# Questions at a Basic Helical Face: A Minibinder Against a Spiralian J Domain-Containing Protein

The surface to be covered is a helical face of a J domain-containing protein from Spiralia. It is rich in arginine and lysine, with greasy and aromatic side chains set among the charges. The binder is a small helical protein of 63 residues.

The structures and the outcomes here are all computed; no experiment has yet tested any of them.

Target sequence: MNDADALINRAEAYIVDELYDLALKDYEKAHEYEESQRIHDGIKRIQKLIKQVKKRDYYKILTIRRSANKAEILRAYRKHAIKWHPDKYEGEDKKKAEKMFIDIAAAKEVLTDPEKRARFDNGEDPLDAEEQAQGFNPFGQGFNPFGGGNGGSYSFRFHFN

Starting binder, the first template: SSSREDREERREALEAALEDYARTGSTEGLIEALDEFEETAPDDDADEALAMIFKRFKEFRDR

Predicted starting complex, target first:
């Protein structure tokens, strides 16, 4: 019996049920038994599916219409950024706020840049493409959990200078 | 003429909202003060106000 084949079969059943995290776990375990192009391709496919499910709807994140102008986008950004600023929260609530704050910052960056907004409106997430090509990481560059906005961890350019 | 005085009034209202936040934990006054900046001032002033609010969140947390 091939343990990798059994794991892949269960993973494909998980994919049909849209349980992508479980499917990825099974493919990664199959990779421990067998290094093959099929398993690498399966992992890539599941990771893409996970990204598509987690694809951020920036208009929904900011609670604005797709026709919003720059001033409306910035107003919505500021209100949501105040609401979800991580320094207002502790523990698990802080972790949730950190994730929301990163998404809010990404929405502002994409929707206030005409080129990035056009790409997003056509069905891609420009920050995912830049993250892949440039090593951009919202967690590593754009996040400031200590609230001052001046610690340099805001890669989306909150500078006091 | 009174543009500078209007800006100073909005900044004073923002400081009052920050004191209210420190006392109550509610951000509704901050949002209302920021809305006044956005309705009556350039976006740069509203961004500066937001940066001030973020700095004060860190200060209040540390206290």
């Amino acid at each position: 019996m091939n343990d990798a084949d059994a794991l892949i079969n269960r993973a494909e059943a998980y994919i049909v049920d849209e349980l992508y995290d479980l499917a990825l776990k099974d493919y990664e375990k199959a990779h421990e038994y067998e290094e093959s192009q099929r398993i690498h391709d399966g992992i890539k496919r599941i990771q893409k599916l996970i990204k598509q499910v987690k694809k951020r709807d920036y208009y929904k994140i900011l609670t604005i219409r797709r026709s919003a102008n720059k001033a409306e986008i910035l107003r919505a950004y500021r209100k949501h950024a105040i609401k979800w600023h991580p320094d207002k929260y502790e523990g698990e609530d802080k972790k949730k706020a950190e994730k929301m704050f990163i998404d809010i910052a990404a929405a502002k960056e994409v929707l206030t840049d005409p080129e990035k907004r056009a790409r997003f409106d056509n069905g891609e997430d420009p920050l995912d493409a830049e993250e892949q090509a440039q090593g951009f990481n919202p967690f590593g560059q754009g996040f400031n959990p200590f609230g001052g906005g001046n610690g340099g961890s805001y890669s989306f350019r909150f500078h006091f200078n | 003429s009174s543009s500078r005085e209007d800006r100073e009034e909005r900044r004073e209202a923002l400081e009052a909202a920050l004191e209210d936040y420190a006392r109550t934990g509610s951000t509704e006054g901050l949002i209302e003060a920021l809305d006044e900046f956005e309705e009556t001032a350039p976006d740069d002033d509203a961004d500066e106000a937001l940066a001030m609010i973020f700095k004060r969140f860190k200060e209040f947390r540390d206290r």

On the target, R75, R78, K79 and K88 supply positive charge, while Y77, A81, I82 and F101 offer apolar surface. H85 lies in a loop, and D87 is a lone acid nearby. The binder meets them with helices 2 and 3: E38 and D47 form salt bridges with R78, L50 and I53 reach I82, and F54 and F57 cover the area around H85.

## 1. D35K + D43G + K55H

Q: Binder residues D35 (helix 2) and D43 (helix 3) lightly touch the target's basic side chains, and K55 has no steady contact. What happens when all three change?

A: Predicted affinity falls sharply, and the template stays. D35 had been near R75 and K79, D43 near L74 and R78. The variant has no reliable modelled placement, so its new contacts cannot be read. One plausible factor is charge: D35K puts a positive side chain beside positive ones, and D43G removes an acid. The trial cannot divide the blame.

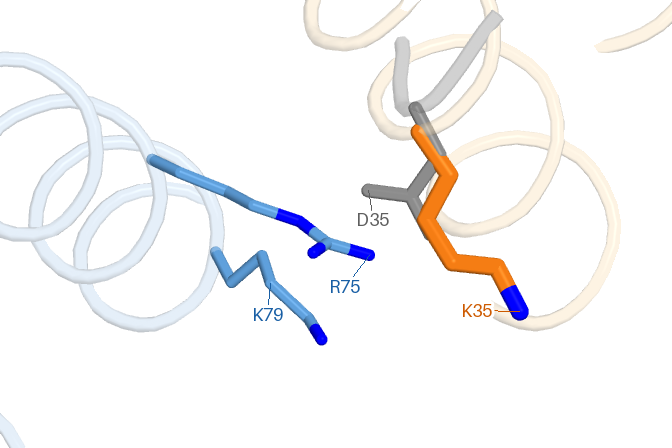
D35K beside target residues R75 and K79, with the variant laid onto the earlier pose; the old side chain is gray, the new one orange and the target blue. Throughout, dashed lines are the polar contacts of just the one model drawn; the text counts only contacts that most of the models share.

## 2. E38S + E39D + K58R

Q: E38 bridges to R75 and R78 from helix 2, its neighbor E39 is idle, and K58 on helix 3 grazes D87. Can a smaller residue, a shorter acid and a different base do better?

A: Yes, this is a better predicted binder, and all three substitutions enter the template. S38 gives up the salt bridges but hydrogen-bonds to R78, while D39 gains a salt bridge with R75. R58 still only grazes D87, and L34 now also reaches I82. Perhaps the acid is simply better placed at 39, though the three changes are not separated.

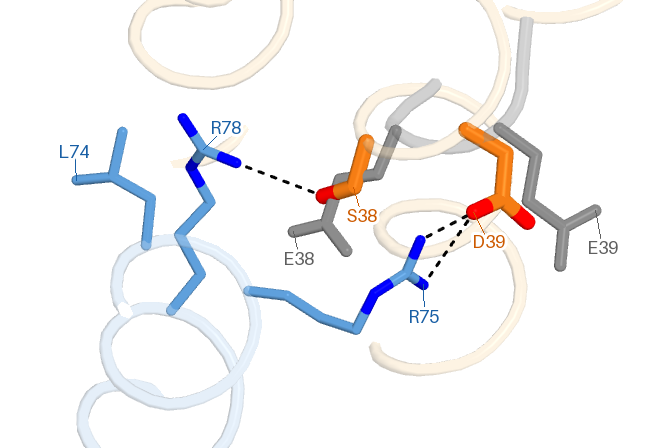
E38S and E39D, with target residues L74, R75 and R78.

## 3. I31R + L34M + S38A

Q: On helix 2, I31 covers K79 and I82, L34 covers R78 and I82, and S38 hydrogen-bonds to R78. What if they become arginine, methionine and alanine?

A: The trio is predicted to weaken binding greatly, so the template is kept. No trustworthy pose emerges to show the new contacts. I31R is a likely contributor, since it brings positive charge towards K79, and S38A cannot keep a side-chain hydrogen bond. L34M stays apolar, and its own effect is hidden here.

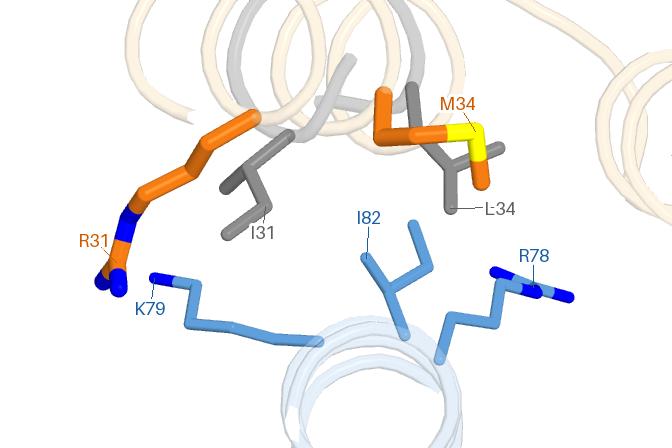
I31R and L34M near target residues R78, K79 and I82, with the variant laid onto the earlier pose.

## 4. D35E + D39Y + D47Q

Q: In the template, D35 and D39 both form salt bridges with R75, and D47 on helix 3 forms one with R78. Must these acids stay as they are?

A: The variant underperforms by a wide margin in silico, and the template is unchanged. E35 and Y39 have no steady contact, and Q47 only brushes L74, Y77, R78 and G149. All three salt bridges are gone. Tyrosine and glutamine carry no negative charge, which probably hurts; E35 does carry one, yet still misses R75 in this model.

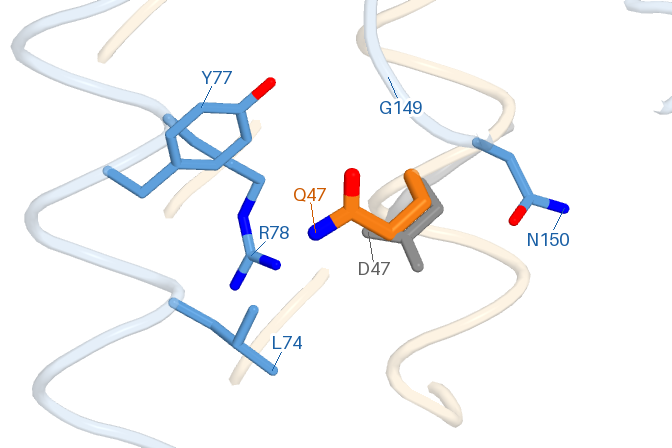
D47Q among target residues L74, Y77, R78, G149 and N150, with the old binder laid onto the new pose.

## 5. Y21F + F54L + F57L

Q: Y21 on helix 1 lightly meets K88. On helix 3, F54 covers A81, H85 and F101, and F57 covers I82, H85 and K88. Can the aromatic rings be trimmed?

A: Together, these substitutions are predicted to destabilize the complex severely, and the template holds. The replacements have no dependable placement. Both leucines remain apolar but lose a flat aromatic ring, which may leave the patch less well filled. Which of the three matters most is not resolved.

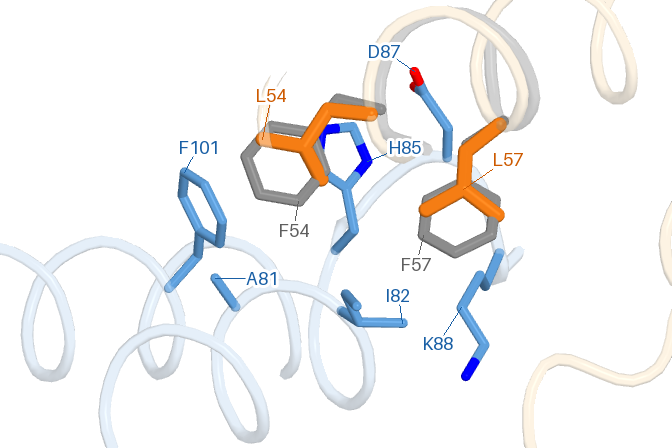
F54L and F57L near target residues A81, I82, H85, D87, K88 and F101.

## 6. D35S + A46Q + I53M

Q: D35 bridges to R75, while on helix 3 A46 rests against R78 and I53 against I82. How much change will these three spots take?

A: Not this much: predicted affinity drops steeply, and the template carries on. The model gives no firm position for the new side chains. D35S removes the charge that paired with R75, and A46Q puts a larger, polar group where a small one sat. Either could contribute, as could I53M.

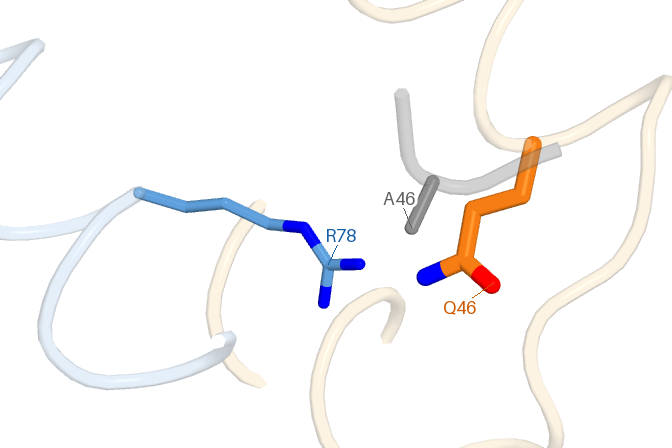
A46Q beside target residue R78, with the variant laid onto the earlier pose.

## 7. D35E + S38D + D47M

Q: Suppose D35 becomes a longer acid, S38 gains a charge and D47 loses one. Does the new balance suit R75 and R78?

A: It makes a far poorer predicted binder, and the template stays. Before the change, D35 bridged to R75, S38 hydrogen-bonded to R78 and D47 bridged to R78; afterwards no pose is reliable enough to read. Methionine cannot form the salt bridge that D47 made, a probable cost. Two acids facing a basic patch do not rescue the set.

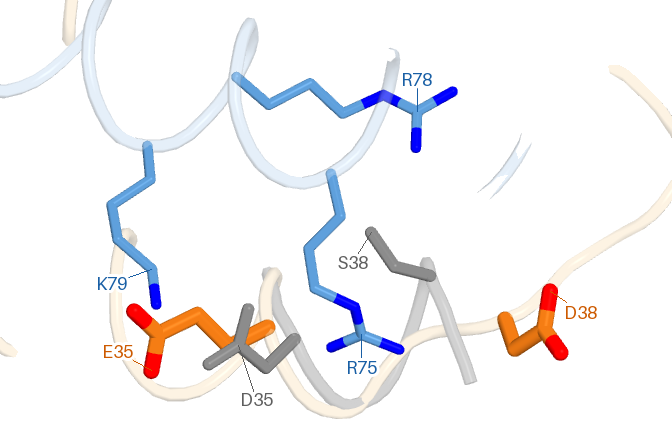
D35E and S38D near target residues R75, R78 and K79, with the variant laid onto the earlier pose.

## 8. F57N

Q: F57 lies over I82, H85 and K88. What does a small polar amide do in its place?

A: On its own, F57N is predicted to weaken binding drastically, and F57 remains in the template. The variant's contacts cannot be read with confidence. Because nothing else changes, the loss belongs to this substitution. The likely reason is that asparagine is smaller and polar, a poor substitute for apolar cover over I82.

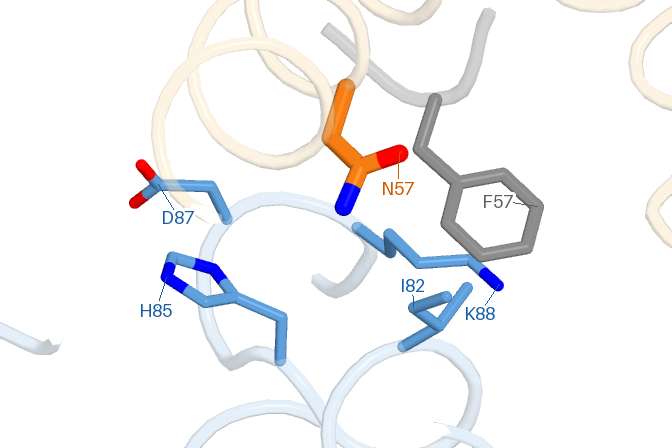
F57N near target residues I82, H85, D87 and K88.

## 9. Y21D + I31E + L34Y

Q: With so many basic residues on the target, would acids at 21 and 31, plus a tyrosine at 34, help?

A: The set underperforms the template in silico, which therefore stands. E31 does gain a salt bridge with K88 and still touches I82, and Y34 keeps R78 and I82. But the pose shifts: D21 has no steady contact, and T27 loses I82, D35 its bridge to R75 and S38 its bond to R78. The new charge pairing apparently does not repay those losses.

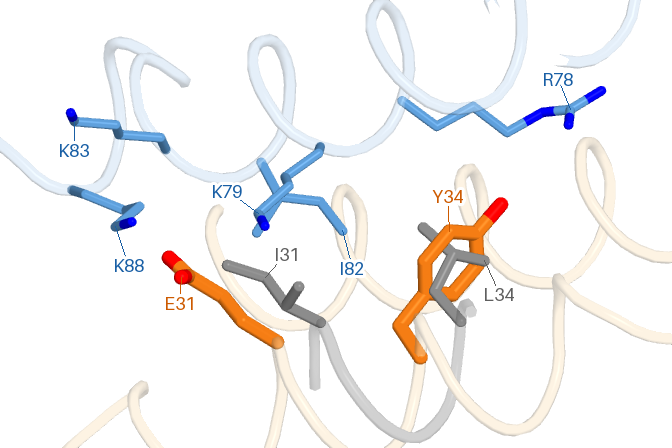
I31E and L34Y near target residues R78, K79, I82, K83 and K88.

## 10. D35L

Q: D35 forms a salt bridge with R75. Could leucine, with no charge at all, serve here?

A: Yes, predicted affinity rises, and L35 joins the template. The salt bridge disappears, but L35 lies against both R75 and K79. L50 loses its contact with R78. Leucine can cover the carbon-rich stems of basic side chains, which may outweigh the lost charge pair, especially as D39 also serves R75.

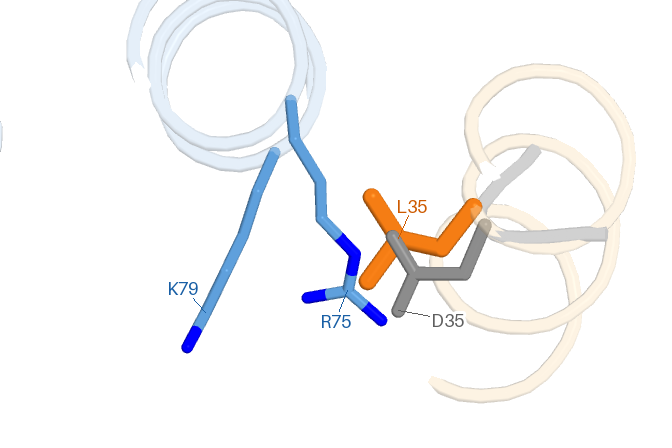
D35L with target residues R75 and K79, the old binder laid onto the new pose.

## 11. D6A

Q: D6 sits on helix 1 without a steady target contact. Does removing its charge matter?

A: Hardly: the predicted affinity is about the same, and the template keeps D6. Alanine has no steady contact either, so the flat result fits a position outside the interface.

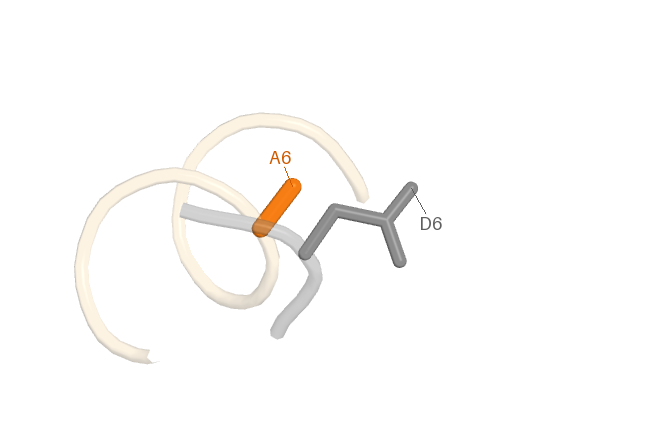
D6A, with no target residue close enough to be drawn.

## 12. T27D + L34M + F57L

Q: T27 on helix 2 touches I82 and K88. What if it becomes an acid while L34 and F57 turn into other apolar residues?

A: The trio outperforms the template in silico, and all three are carried forward. D27 adds a salt bridge with K88, M34 still covers R78 and I82, and L57 keeps H85 and K88 but loses I82. Elsewhere L30 reaches I82, I31 reaches K83 and L50 regains R78. The new charge pair is a reasonable explanation, though the gain belongs to the set.

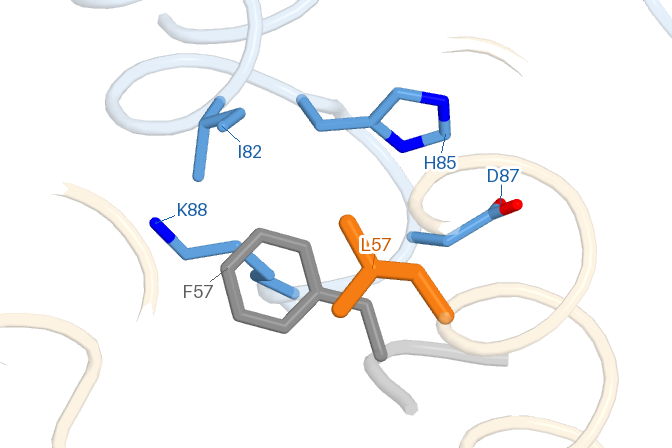
F57L near target residues I82, H85, D87 and K88.

## 13. S38Y

Q: S38 rests against R75 and hydrogen-bonds to R78. Would a large aromatic ring cover more?

A: No, the single change makes a much poorer predicted binder, and S38 stays. Y38 touches R78 but loses R75 and the hydrogen bond. D43 also loses its salt bridge with R78, and A46 its contact there. The bulk of tyrosine probably disturbs these neighbors.

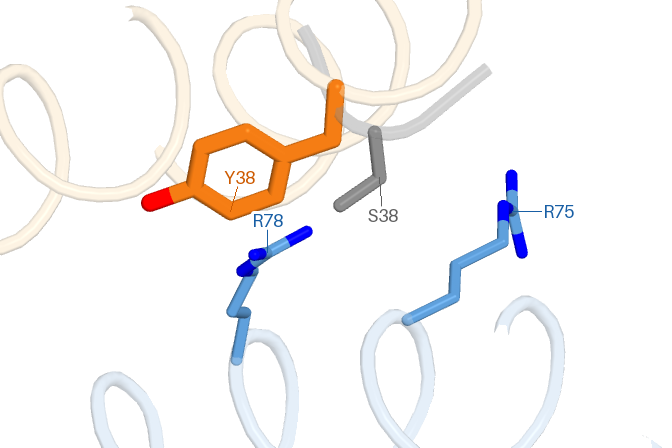
S38Y beside target residues R75 and R78.

## 14. D39E + L50F + R61Y

Q: D39 bridges to R75, L50 covers Y77, R78 and I82, and R61 near the end of helix 3 bridges to D87. Can all three be swapped for larger or different groups?

A: The combination is predicted to destabilize the complex badly, and the template is retained. No clear pose shows why. R61Y gives up the positive charge that pairs with D87, and L50F adds bulk in a contact-rich spot; either may contribute, but neither is isolated.

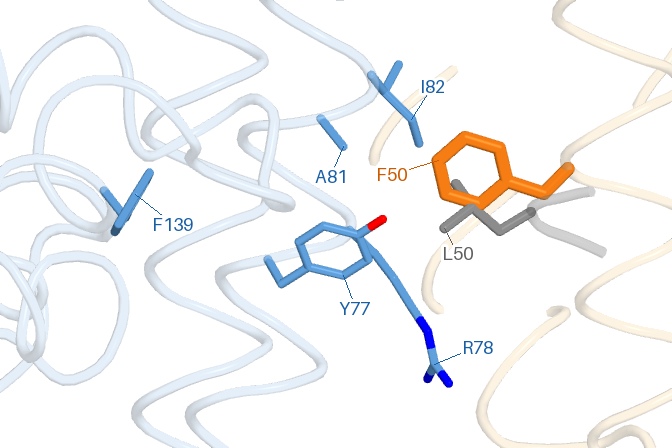
L50F near target residues Y77, R78, A81, I82 and F139.

## 15. Y21V

Q: Y21 now lies firmly against K88. Is a smaller apolar residue enough?

A: It is not: predicted affinity falls, and Y21 stays in the template. V21 has no steady contact, and the pose shifts. Valine is probably too small to reach K88 as the tyrosine ring does.

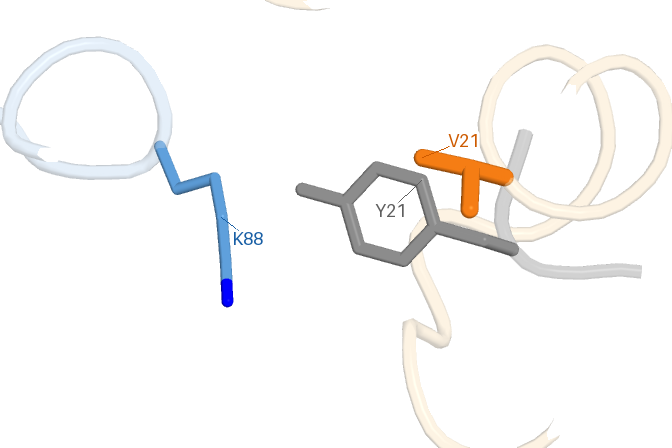
Y21V beside target residue K88.

## 16. L57F + R58K + R61A

Q: What if phenylalanine returns at 57, lysine returns at 58 and R61 loses its charge?

A: Predicted binding barely moves, so the template is kept. F57 recovers I82 alongside H85 and K88, and K58 still grazes D87. A61 touches D87 without a salt bridge, while L30 loses I82 and I31 loses K83. Gains and losses may cancel, including relief from R61's closeness to K94, a like charge.

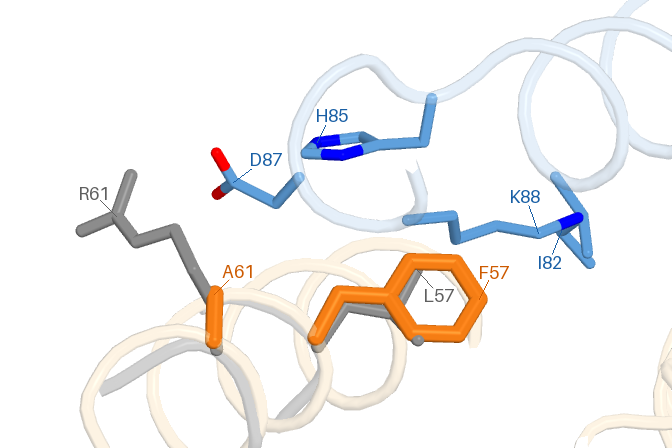
L57F and R61A near target residues I82, H85, D87 and K88.

## The final design

The best design is the template that came out of trial 12. It carries T27D, L34M, D35L, E38S, E39D, F57L and K58R, and is predicted to bind far more strongly than the start.

Final binder: SSSREDREERREALEAALEDYARTGSDEGLIEAMLEFSDTAPDDDADEALAMIFKRLREFRDR

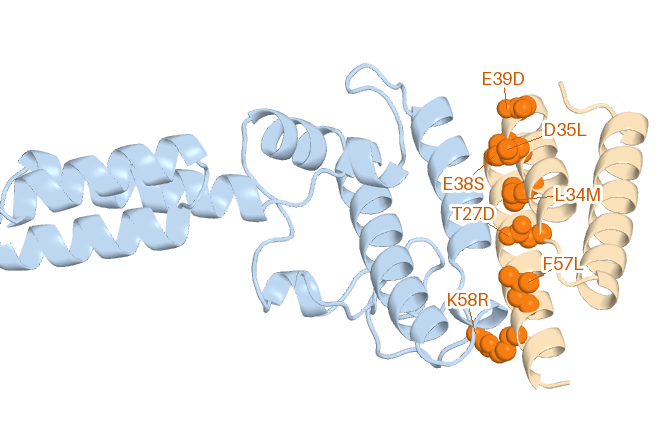
The whole final complex, with the target pale blue, the binder pale orange and the side chains that differ from the start shown as orange spheres.

## What this target wants from a binder

The predictions favor an apolar core edged with well-placed acids. L50, I53 and F54 form much of that core, over Y77, I82, A81 and F101. Position 57 accepts leucine or phenylalanine in suitable company, but not asparagine. Position 34 accepts methionine, though only in one of its two combinations.

Around the core, D27 answers K88, D39 answers R75, and D43 and D47 answer R78. Changes at 39 and 47 appear only in losing groups, so keeping those acids is prudent rather than proven. An acid is not always best: leucine at 35 is favored on its own evidence. S38 suits a small polar residue, and tyrosine there is costly. Y21 is worth keeping over K88, since valine alone does worse.

R61 pairs with D87 but looks less critical, as R61A comes in a set that changes little. What to avoid is positive charge facing R75 and K79, polar replacement at 57, and bulk at 38. The first of these warnings rests on grouped substitutions, so it is the least certain.